Antibody replacements against a phage protein

The target is a phage protein, or possibly one domain of it. The site is largely helical and lies in the C-terminal half of the chain, including its tail.

Target sequence: MKSIEEYYAIARVLFLEAHPEIKTGIAQLTDADAAKLGMTLSQLQDMQTDRAYAAFTREKKLDGMLFAIQLAEPDKAVAAEAIEAYLRQHATALGMTWEEFCIKNEL

Starting antibody Fv: VH: EVQLVESGGGLVQPGGSLRLSCSASGFSFSSNSMHWVRQVPGKGLVWISFTSSSGSIIAYADSVRGRFIISRDNAKNTLYLEMNNLRGEDTAVYYCARLENGRTDWGQGTLVTVSS VL: DIQLTQSPDSLAVSLGERATINCKSSQSVLQEKFKLNLLNWYQQRPGQPPRLLIHWASYRASGVPDRFSGSGFGTDFTLTITSLQAEDVAIYYCQQYKRFPMTFGQGTKLEIK

Modelled complex:
């Protein structure tokens, strides 16, 4: 099972491959574009990728990290473990027991 | 090792009562919701009742509402089903179950036969 | 209440071949916030309690061989068993927990041809 950061890194790549117009737009960014914002080209490309992913998941009403696991993990048994771990962390961040979280979210 | 052991089944006449028990071990019983599910021999599975870990949230299938009472004793790690005004259609194997996402644990069941 | 209808009621399949069992829900079992289908598949061998095979419609439970797989979304679901083995003779049930009462399909009996 990978960390959520590792899953997101894989999901970003797969997301760009599925959205060639977005990928092309990011590839057309230049060093001059980045310098105007006080960053490297790589930093600007990463930022624009993160913004595009967030916009897509917001528009589709998806949880961005849960979607990243679903996209990035081909082994369904491993994906299920990762999703549960993420959801349990989410319950803890909200100050809920796992049972309370599941009832409230109809899980 | 998780274990759920049902007891209290048997033969009873229509209109009678029985109390089923389910002894739990191998997990934190007091932190888990619990269910009763029944199965008429040779037929499908039918969900009966649920209780939350504290006992504060309870649900019943319509076929048993008002006749069956689910309860739990967290100090004894035991789930109960009080069955009143029993009918022929209540004849089934009764399973105690923990139905958690990705993992379920079931007892071997206890047979209840309602017959004249 | 959410009714689950399985098809077929029974099937016979040769060893090593593929078995397909369908489950149709009268209402969506999708949890909208997380896009998880709240549908399970169980195996029940004669004289035994049910065994969880698949949860969230397509996620294999721990210890379940990879020849078992689930698919579907919303109202239409499929359990697929590849490379059928003699030990797979059982009754298979789908089950929803999107809302109370939890309900099961009527079962599908799988036999060796």
């Amino acid at each position: 099972m990978k960390s959520i950061e590792e899953y997101y890194a894989i999901a970003r790549v797969l997301f760009l491959e599925a959205h060639p117009e977005i990928k092309t737009g990011i590839a057309q960014l230049t060093d001059a574009d980045a310098a105007k914002l006080g960053m490297t080209l790589s930093q600007l490309q990463d930022m624009q990728t993160d913004r595009a992913y967030a916009a897509f998941t917001r528009e589709k009403k998806l949880d961005g990290m849960l979607f990243a696991i679903q996209l990035a993990e081909p082994d369904k048994a491993v994906a299920a473990e990762a999703i549960e771990a993420y959801l349990r962390q989410h319950a803890t961040a909200l100050g809920m027991t796992w049972e309370e979280f599941c009832i409230k979210n109809e899980l | 090792e998780v274990q759920l052991v049902e007891s209290g089944g048997g033969l009873v006449q229509p209109g009678g009562s029985l109390r089923l028990s389910c002894s739990a071990s191998g997990f934190s019983f007091s932190s888990n919701s619990m269910h009763w599910v029944r199965q008429v021999p040779g037929k499908g599975l039918v969900w009966i009742s649920f209780t939350s870990s504290s006992g504060s949230i309870i649900a019943y299938a319509d076929s048993v509402r008002g006749r069956f009472i689910i309860s739990r004793d967290n100090a004894k790690n035991t789930l109960y089903l009080e069955m009143n005004n029993l009918r022929g259609e209540d004849t089934a194997v009764y399973y105690c179950a923990r139905l958690e996402n990705g993992r379920t644990d079931w007892g071997q069941g206890t047979l209840v036969t309602v017959s004249s | 209440d959410i009714q689950l209808t399985q098809s077929p009621d029974s099937l016979a399949v040769s060893l090593g071949e593929r078995a397909t069992i369908n489950c149709k829900s009268s209402q969506s079992v999708l949890q909208e916030k997380f896009k998880l289908n709240l549908l399970n598949w169980y195996q029940q061998r004669p004289g035994q309690p049910p065994r969880l095979l698949i949860h969230w419609a397509s996620y294999r439970a721990s210890g379940v061989p990879d020849r078992f797989s689930g698919s579907g979304f919303g109202t239409d679901f499929t359990l697929t068993i590849t490379s059928l083995q003699a030990e797979d003779v059982a009754i298979y049930y789908c089950q929803q927990y999107k809302r109370f009462p939890m309900t099961f399909g009527q079962g599908t009996k799988l036999e060796i041809k």

All structures and outcomes here are model predictions, and real binding may differ. Residues are numbered sequentially along each chain, not by an antibody scheme.

At the start, the heavy chain makes polar contacts with target Glu99 and Arg88, while the light chain packs against the helix around target Ile83 and the tail ending in Leu107. Each mutant is made from, and compared with, the incumbent, the best design so far.

Mutant 1. Heavy S33N, in CDR-H1, scores far below the incumbent. Serine hydrogen bonds to target Glu99, whereas the mutant has no reliable pose. Asparagine can also donate hydrogen bonds, so its extra bulk or different geometry may be the obstacle.

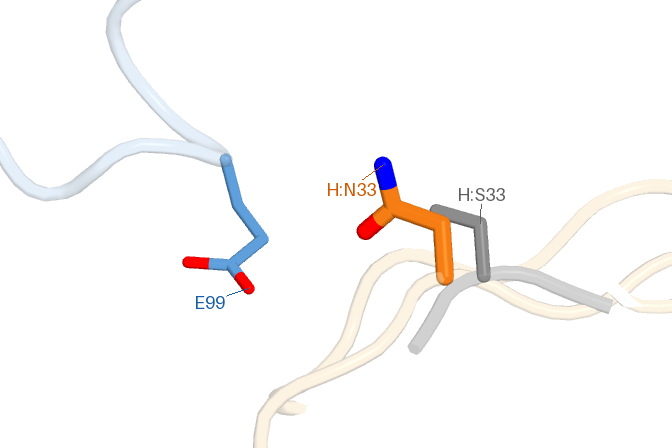
Heavy S33N near target Glu99, with the old side chain gray, the new one orange and target residues blue. Throughout, dashed lines are the polar contacts of just the one model drawn; some don't hold up in repeat predictions, and the text doesn't count them.

Mutant 2. Heavy N101T in CDR-H3 plus light E32N in CDR-L1 scores below the incumbent. Heavy Asn101 only brushes target Glu84, Cys102 and Leu107, and light Glu32 has no lasting contact. The mutant's placement is uncertain, which these sparse contacts do not explain.

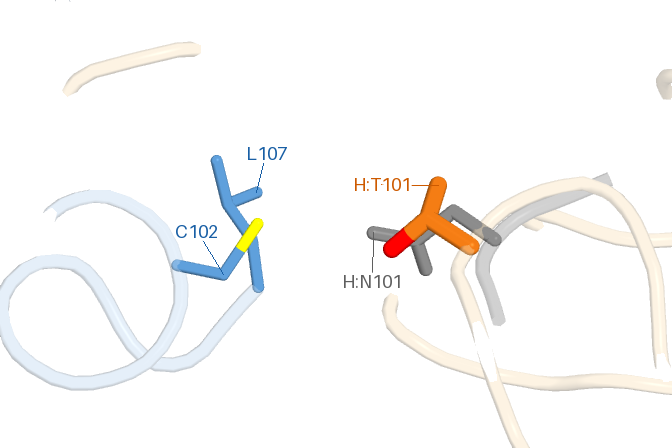
Heavy N101T with target Cys102 and Leu107.

Mutant 3. With light L36V, in CDR-L1, the design scores far below the incumbent. Leucine grazes target Gln70, Ile83, Leu87 and Leu107; with valine, the model cannot settle on a complex. The shorter, branched side chain may leave a gap or alter the loop.

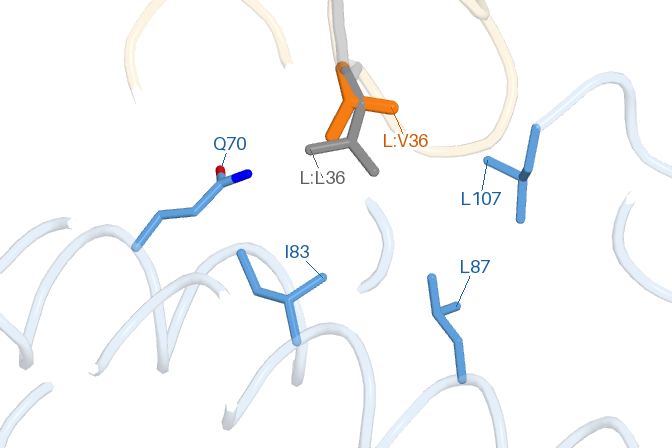
Light L36V with target Gln70, Ile83, Leu87 and Leu107.

Mutant 4. Light L38E in CDR-L1 and light Y97V in CDR-L3 together score below the incumbent. Both original residues pack against target Leu107, and no dependable pose survives. A charge beside that leucine and the loss of a ring are both plausible costs.

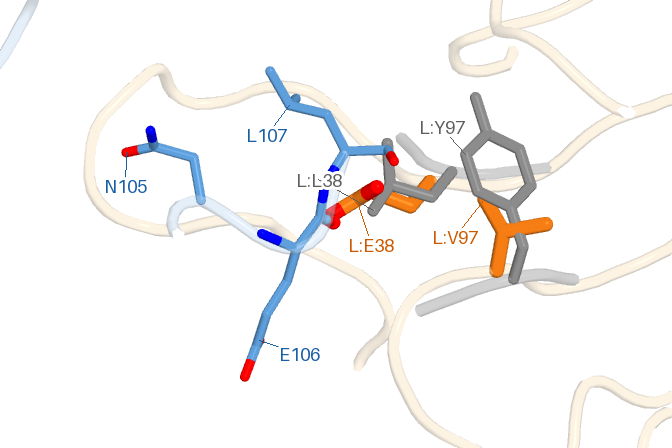
Light L38E and Y97V with target Asn105, Glu106 and Leu107.

Mutant 5. Combining light F34L in CDR-L1 with light Y59V in CDR-L2 scores far below the incumbent. Light Phe34 lies against target Leu66, Leu87, His90, Phe101, Asn105 and Leu107, while light Tyr59 covers target Lys76, Ala79, Ala80 and Ile83. The mutant docks uncertainly, perhaps because smaller side chains cannot cover these patches, though their effects are not separated.

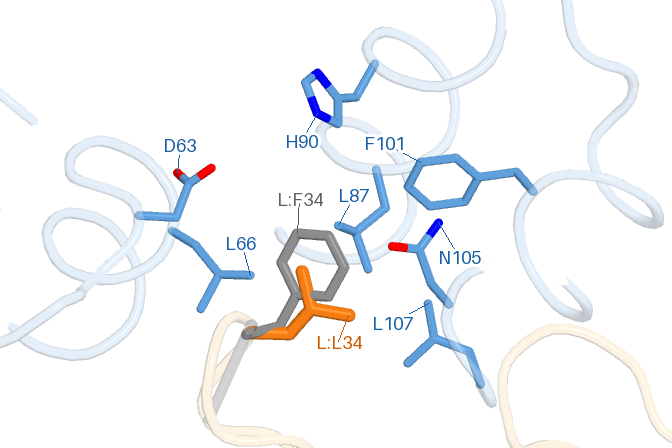
Light F34L, laid onto the earlier pose, with target residues including Leu66, Leu87 and Phe101.

Mutant 6. Heavy E100D in CDR-H3 with light F34Y scores far above the incumbent. Heavy Asp100 keeps the salt bridge to target Arg88, gains a hydrogen bond to target Trp98, and no longer sits close to the like charge of target Glu84. That glutamate now pairs with heavy Arg103, although this arginine lies near target Arg88. Light Tyr34 retains most of the ring's packing, reaches target Asp63 and hydrogen bonds to target His90. Light Gln31 also gains packing on target Leu107. Better charge pairing and the added hydroxyl could each contribute, and both replacements are carried forward.

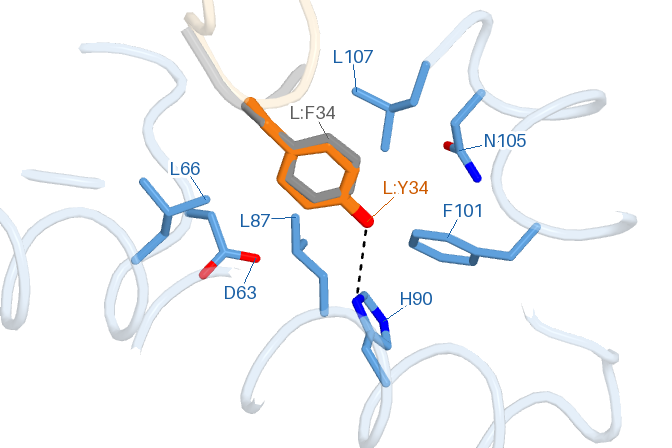
Light F34Y with target residues including Asp63, Leu87, His90 and Phe101.

Mutant 7. Heavy R103Y in CDR-H3, paired with light Y59F, scores far below the incumbent. The first removes the charge that pairs with target Glu84. The second removes the hydroxyl from a tyrosine now hydrogen bonded to target Gln70. Either loss might explain why no clear pose emerges.

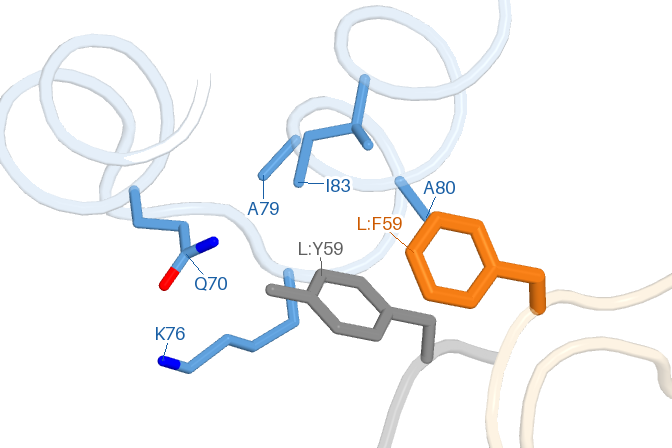
Light Y59F with target Gln70, Lys76, Ala79, Ala80 and Ile83.

Mutant 8. Light L38G scores below the incumbent. Glycine gives up the packing on target Leu107. Light Tyr34 picks up that contact but leaves target Asp63, and heavy Asp100 loses target Arg88 and Trp98. The leucine therefore seems to help seat the wider interface.

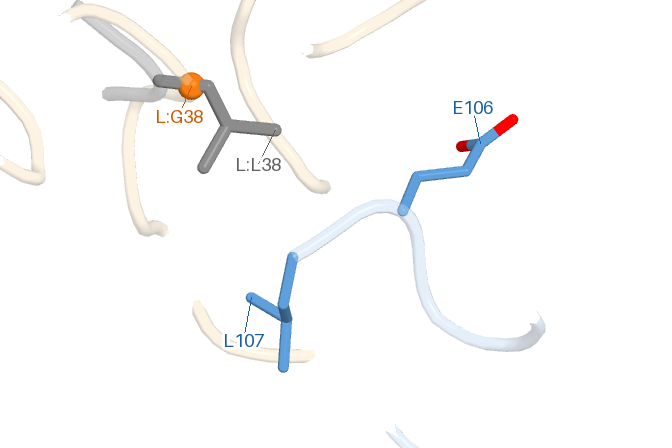
Light L38G with target Glu106 and Leu107.

Mutant 9. The pair heavy S33H and light Y34R scores far below the incumbent. Histidine replaces the small serine bonded to target Glu99, and arginine brings charge to the tyrosine's largely hydrophobic patch. Either could be a poor fit, but the pose is too uncertain to show new contacts.

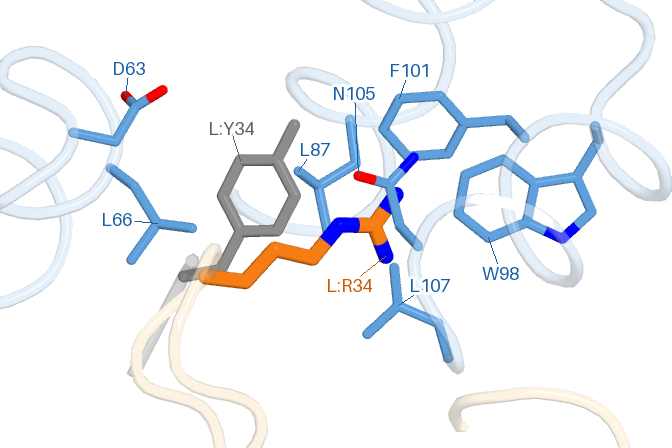
Light Y34R, laid onto the earlier pose, with target residues including Asp63, Leu66, Leu87 and Phe101.

Mutant 10. Heavy S53K in CDR-H2 and light S58E in CDR-L2 score below the incumbent. Heavy Lys53 keeps the backbone hydrogen bond to target Glu99 but trades serine's side-chain bond for packing. Light Glu58 turns a glancing contact with target Lys76 into a salt bridge, which perhaps cannot make up for the lost bond.

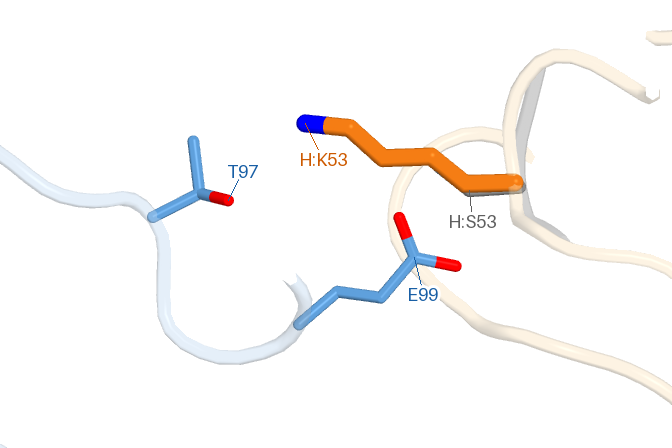
Heavy S53K with target Thr97 and Glu99.

Mutant 11. Heavy I57L, in CDR-H2, scores about level with the incumbent, which stays. Leucine packs on target Ile103, which isoleucine only skims in the incumbent. The position appears to accept either hydrophobic shape.

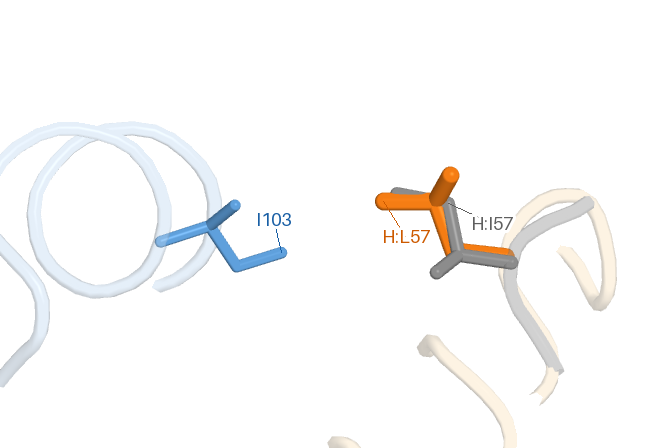
Heavy I57L with target Ile103.

Mutant 12. For heavy S33Y, the design scores far below the incumbent. A large ring replaces the serine bonded to target Glu99, and no convincing pose results. All three larger residues tried here fare badly, two of them on their own, which suggests limited room.

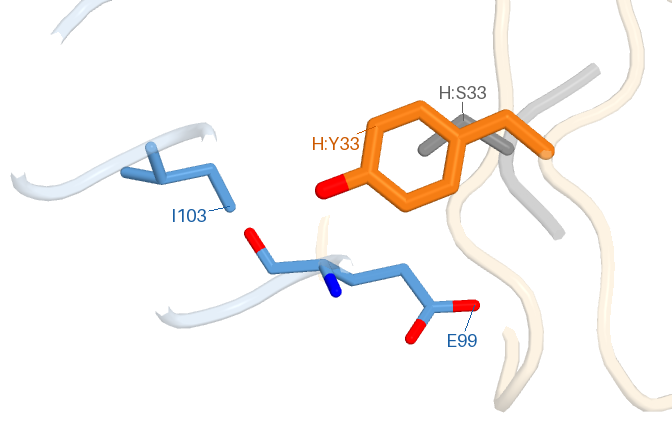
Heavy S33Y with target Glu99 and Ile103.

Mutant 13. Heavy R103K scores far below the incumbent. Lysine keeps the positive charge but loses the salt bridge to target Glu84 and finds no stable contact. Heavy Asp100 also loses target Arg88 and Trp98. Arginine's longer reach and forked head probably help organize this charged cluster.

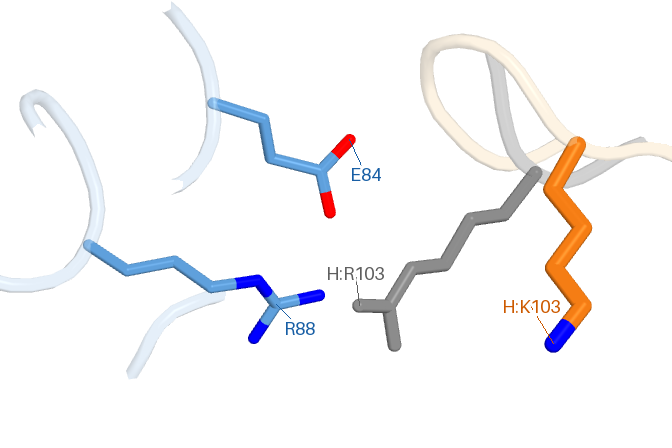
Heavy R103K with target Glu84 and Arg88.

Mutant 14. On its own, light Y59N scores far below the incumbent. Asparagine abandons target Gln70, Lys76, Ala79 and Ile83, instead packing on target Ala80 and Glu81 and hydrogen bonding to Glu84 and the Ala80 backbone. The pose shifts: heavy Asn101 gains backbone hydrogen bonds, but heavy Ser53 loses target Glu99 and heavy Asp100 loses target Arg88. Tyrosine seems to hold the antibody in register along this helix.

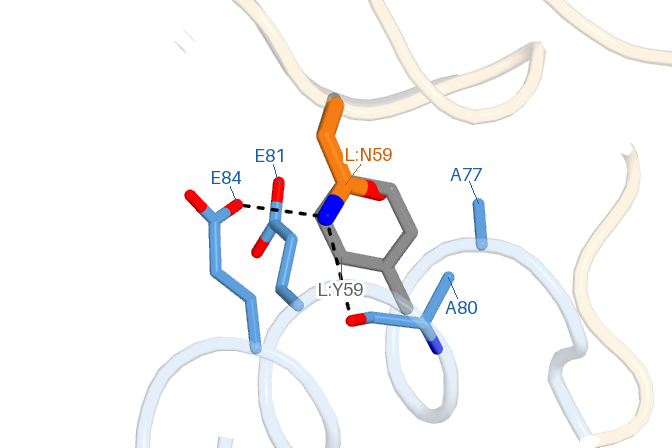
Light Y59N, with the old antibody laid onto the new pose, beside target Ala77, Ala80, Glu81 and Glu84.

Mutant 15. Light Q31N, in CDR-L1, scores above the incumbent and is carried forward. Glutamine hydrogen bonds to the backbone of target Asn105; asparagine bonds to the backbones of both Asn105 and Glu106 and still packs on Leu107. Light Tyr34 gains contact with that leucine too, while light Lys98 loses its salt bridge to target Glu106. The shorter amide apparently fits the tail well enough to offset that loss.

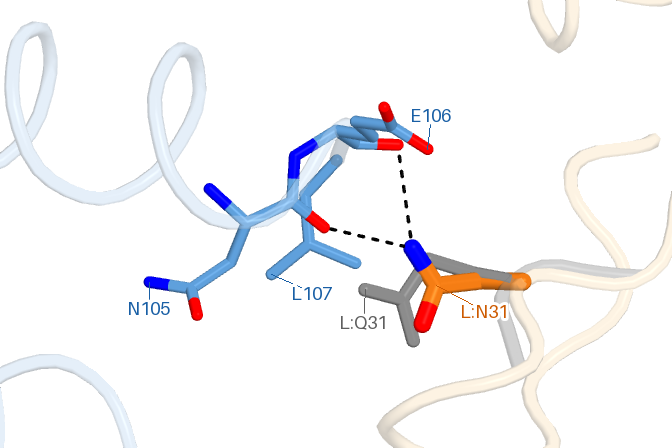
Light Q31N with target Asn105, Glu106 and Leu107.

Mutant 16. Heavy S52N in CDR-H2 with heavy L99D in CDR-H3 scores far below the incumbent. Heavy position 52 only grazes target Glu99 either way, and heavy position 99 makes no persistent contact. Elsewhere, heavy Asp100 ends up near the like charge of target Glu84, and light Trp56 loses packing on target Leu87. The cause may be indirect, such as a change in loop shape.

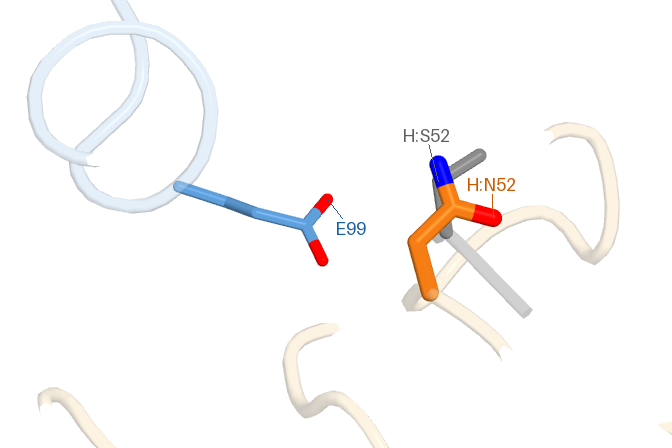
Heavy S52N with target Glu99.

Mutant 17. Together, heavy R103K and light S58E score below the incumbent. Lysine again forfeits arginine's salt bridge to target Glu84, along with its packing there. Light Glu58 again pairs with target Lys76, but the added bridge does not appear to substitute for the lost one.

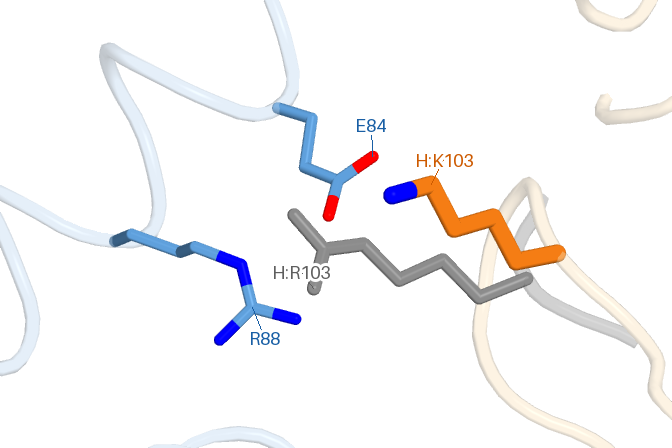
Heavy R103K beside target Glu84 and Arg88.

Mutant 18. Heavy N32Y in CDR-H1, combined with heavy R103K, scores below the incumbent. Tyrosine, like asparagine, only brushes target Glu99, and lysine again fails to hold target Glu84. Heavy Asn101 gains packing on target Leu107, and light Lys35 on target Leu62. Losing the arginine is the likelier cost, given mutant 13.

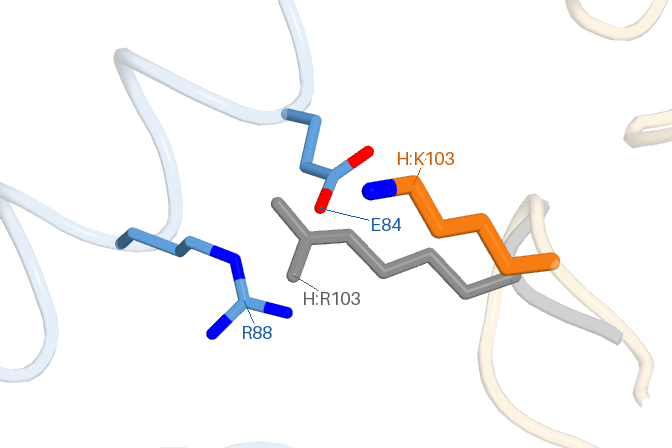
Heavy R103K near target Glu84 and Arg88.

The best design is mutant 15, carrying heavy E100D, light F34Y and light Q31N. It scores far above the start, and its predicted interface is moderately confident.

Final sequence: VH: EVQLVESGGGLVQPGGSLRLSCSASGFSFSSNSMHWVRQVPGKGLVWISFTSSSGSIIAYADSVRGRFIISRDNAKNTLYLEMNNLRGEDTAVYYCARLDNGRTDWGQGTLVTVSS VL: DIQLTQSPDSLAVSLGERATINCKSSQSVLNEKYKLNLLNWYQQRPGQPPRLLIHWASYRASGVPDRFSGSGFGTDFTLTITSLQAEDVAIYYCQQYKRFPMTFGQGTKLEIK

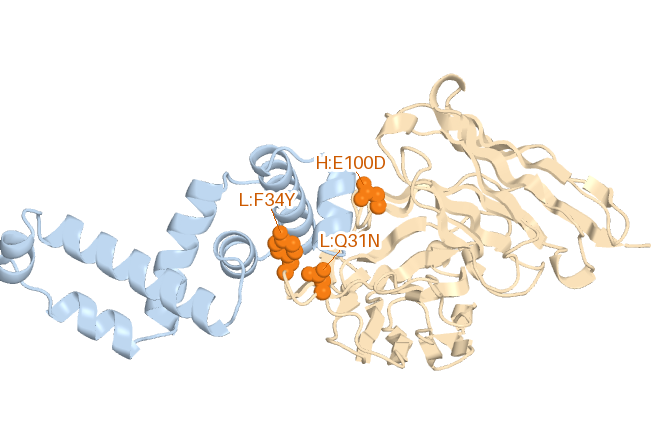
The final complex, with the target pale blue, the antibody pale orange and side chains that differ from the start as orange spheres.

The predictions favor a light chain with tyrosine at 34, on the patch around target Leu66, Leu87 and Phe101, and tyrosine at 59, along target Lys76 to Ile83. They favor a short amide at light 31 against the tail's backbone, and leucines at light 36 and 38. Light Tyr97 adds packing on target Leu107, and light Trp56 on target Ile83 and Leu87. Light Lys33 and Arg60 reach target Asn105 and Asp75, though neither is varied here.

On the heavy chain, the predictions favor small hydroxyl side chains at 33 and 53 facing target Glu99, aspartate at 100 for target Arg88 and Trp98, and arginine specifically at 103 for target Glu84. The evidence for heavy 53 and 100 and light 34 comes only from paired replacements. The changes to avoid are enlarging heavy Ser33, shrinking the light chain's aromatic and leucine contacts, and giving up established polar contacts for a salt bridge to target Lys76.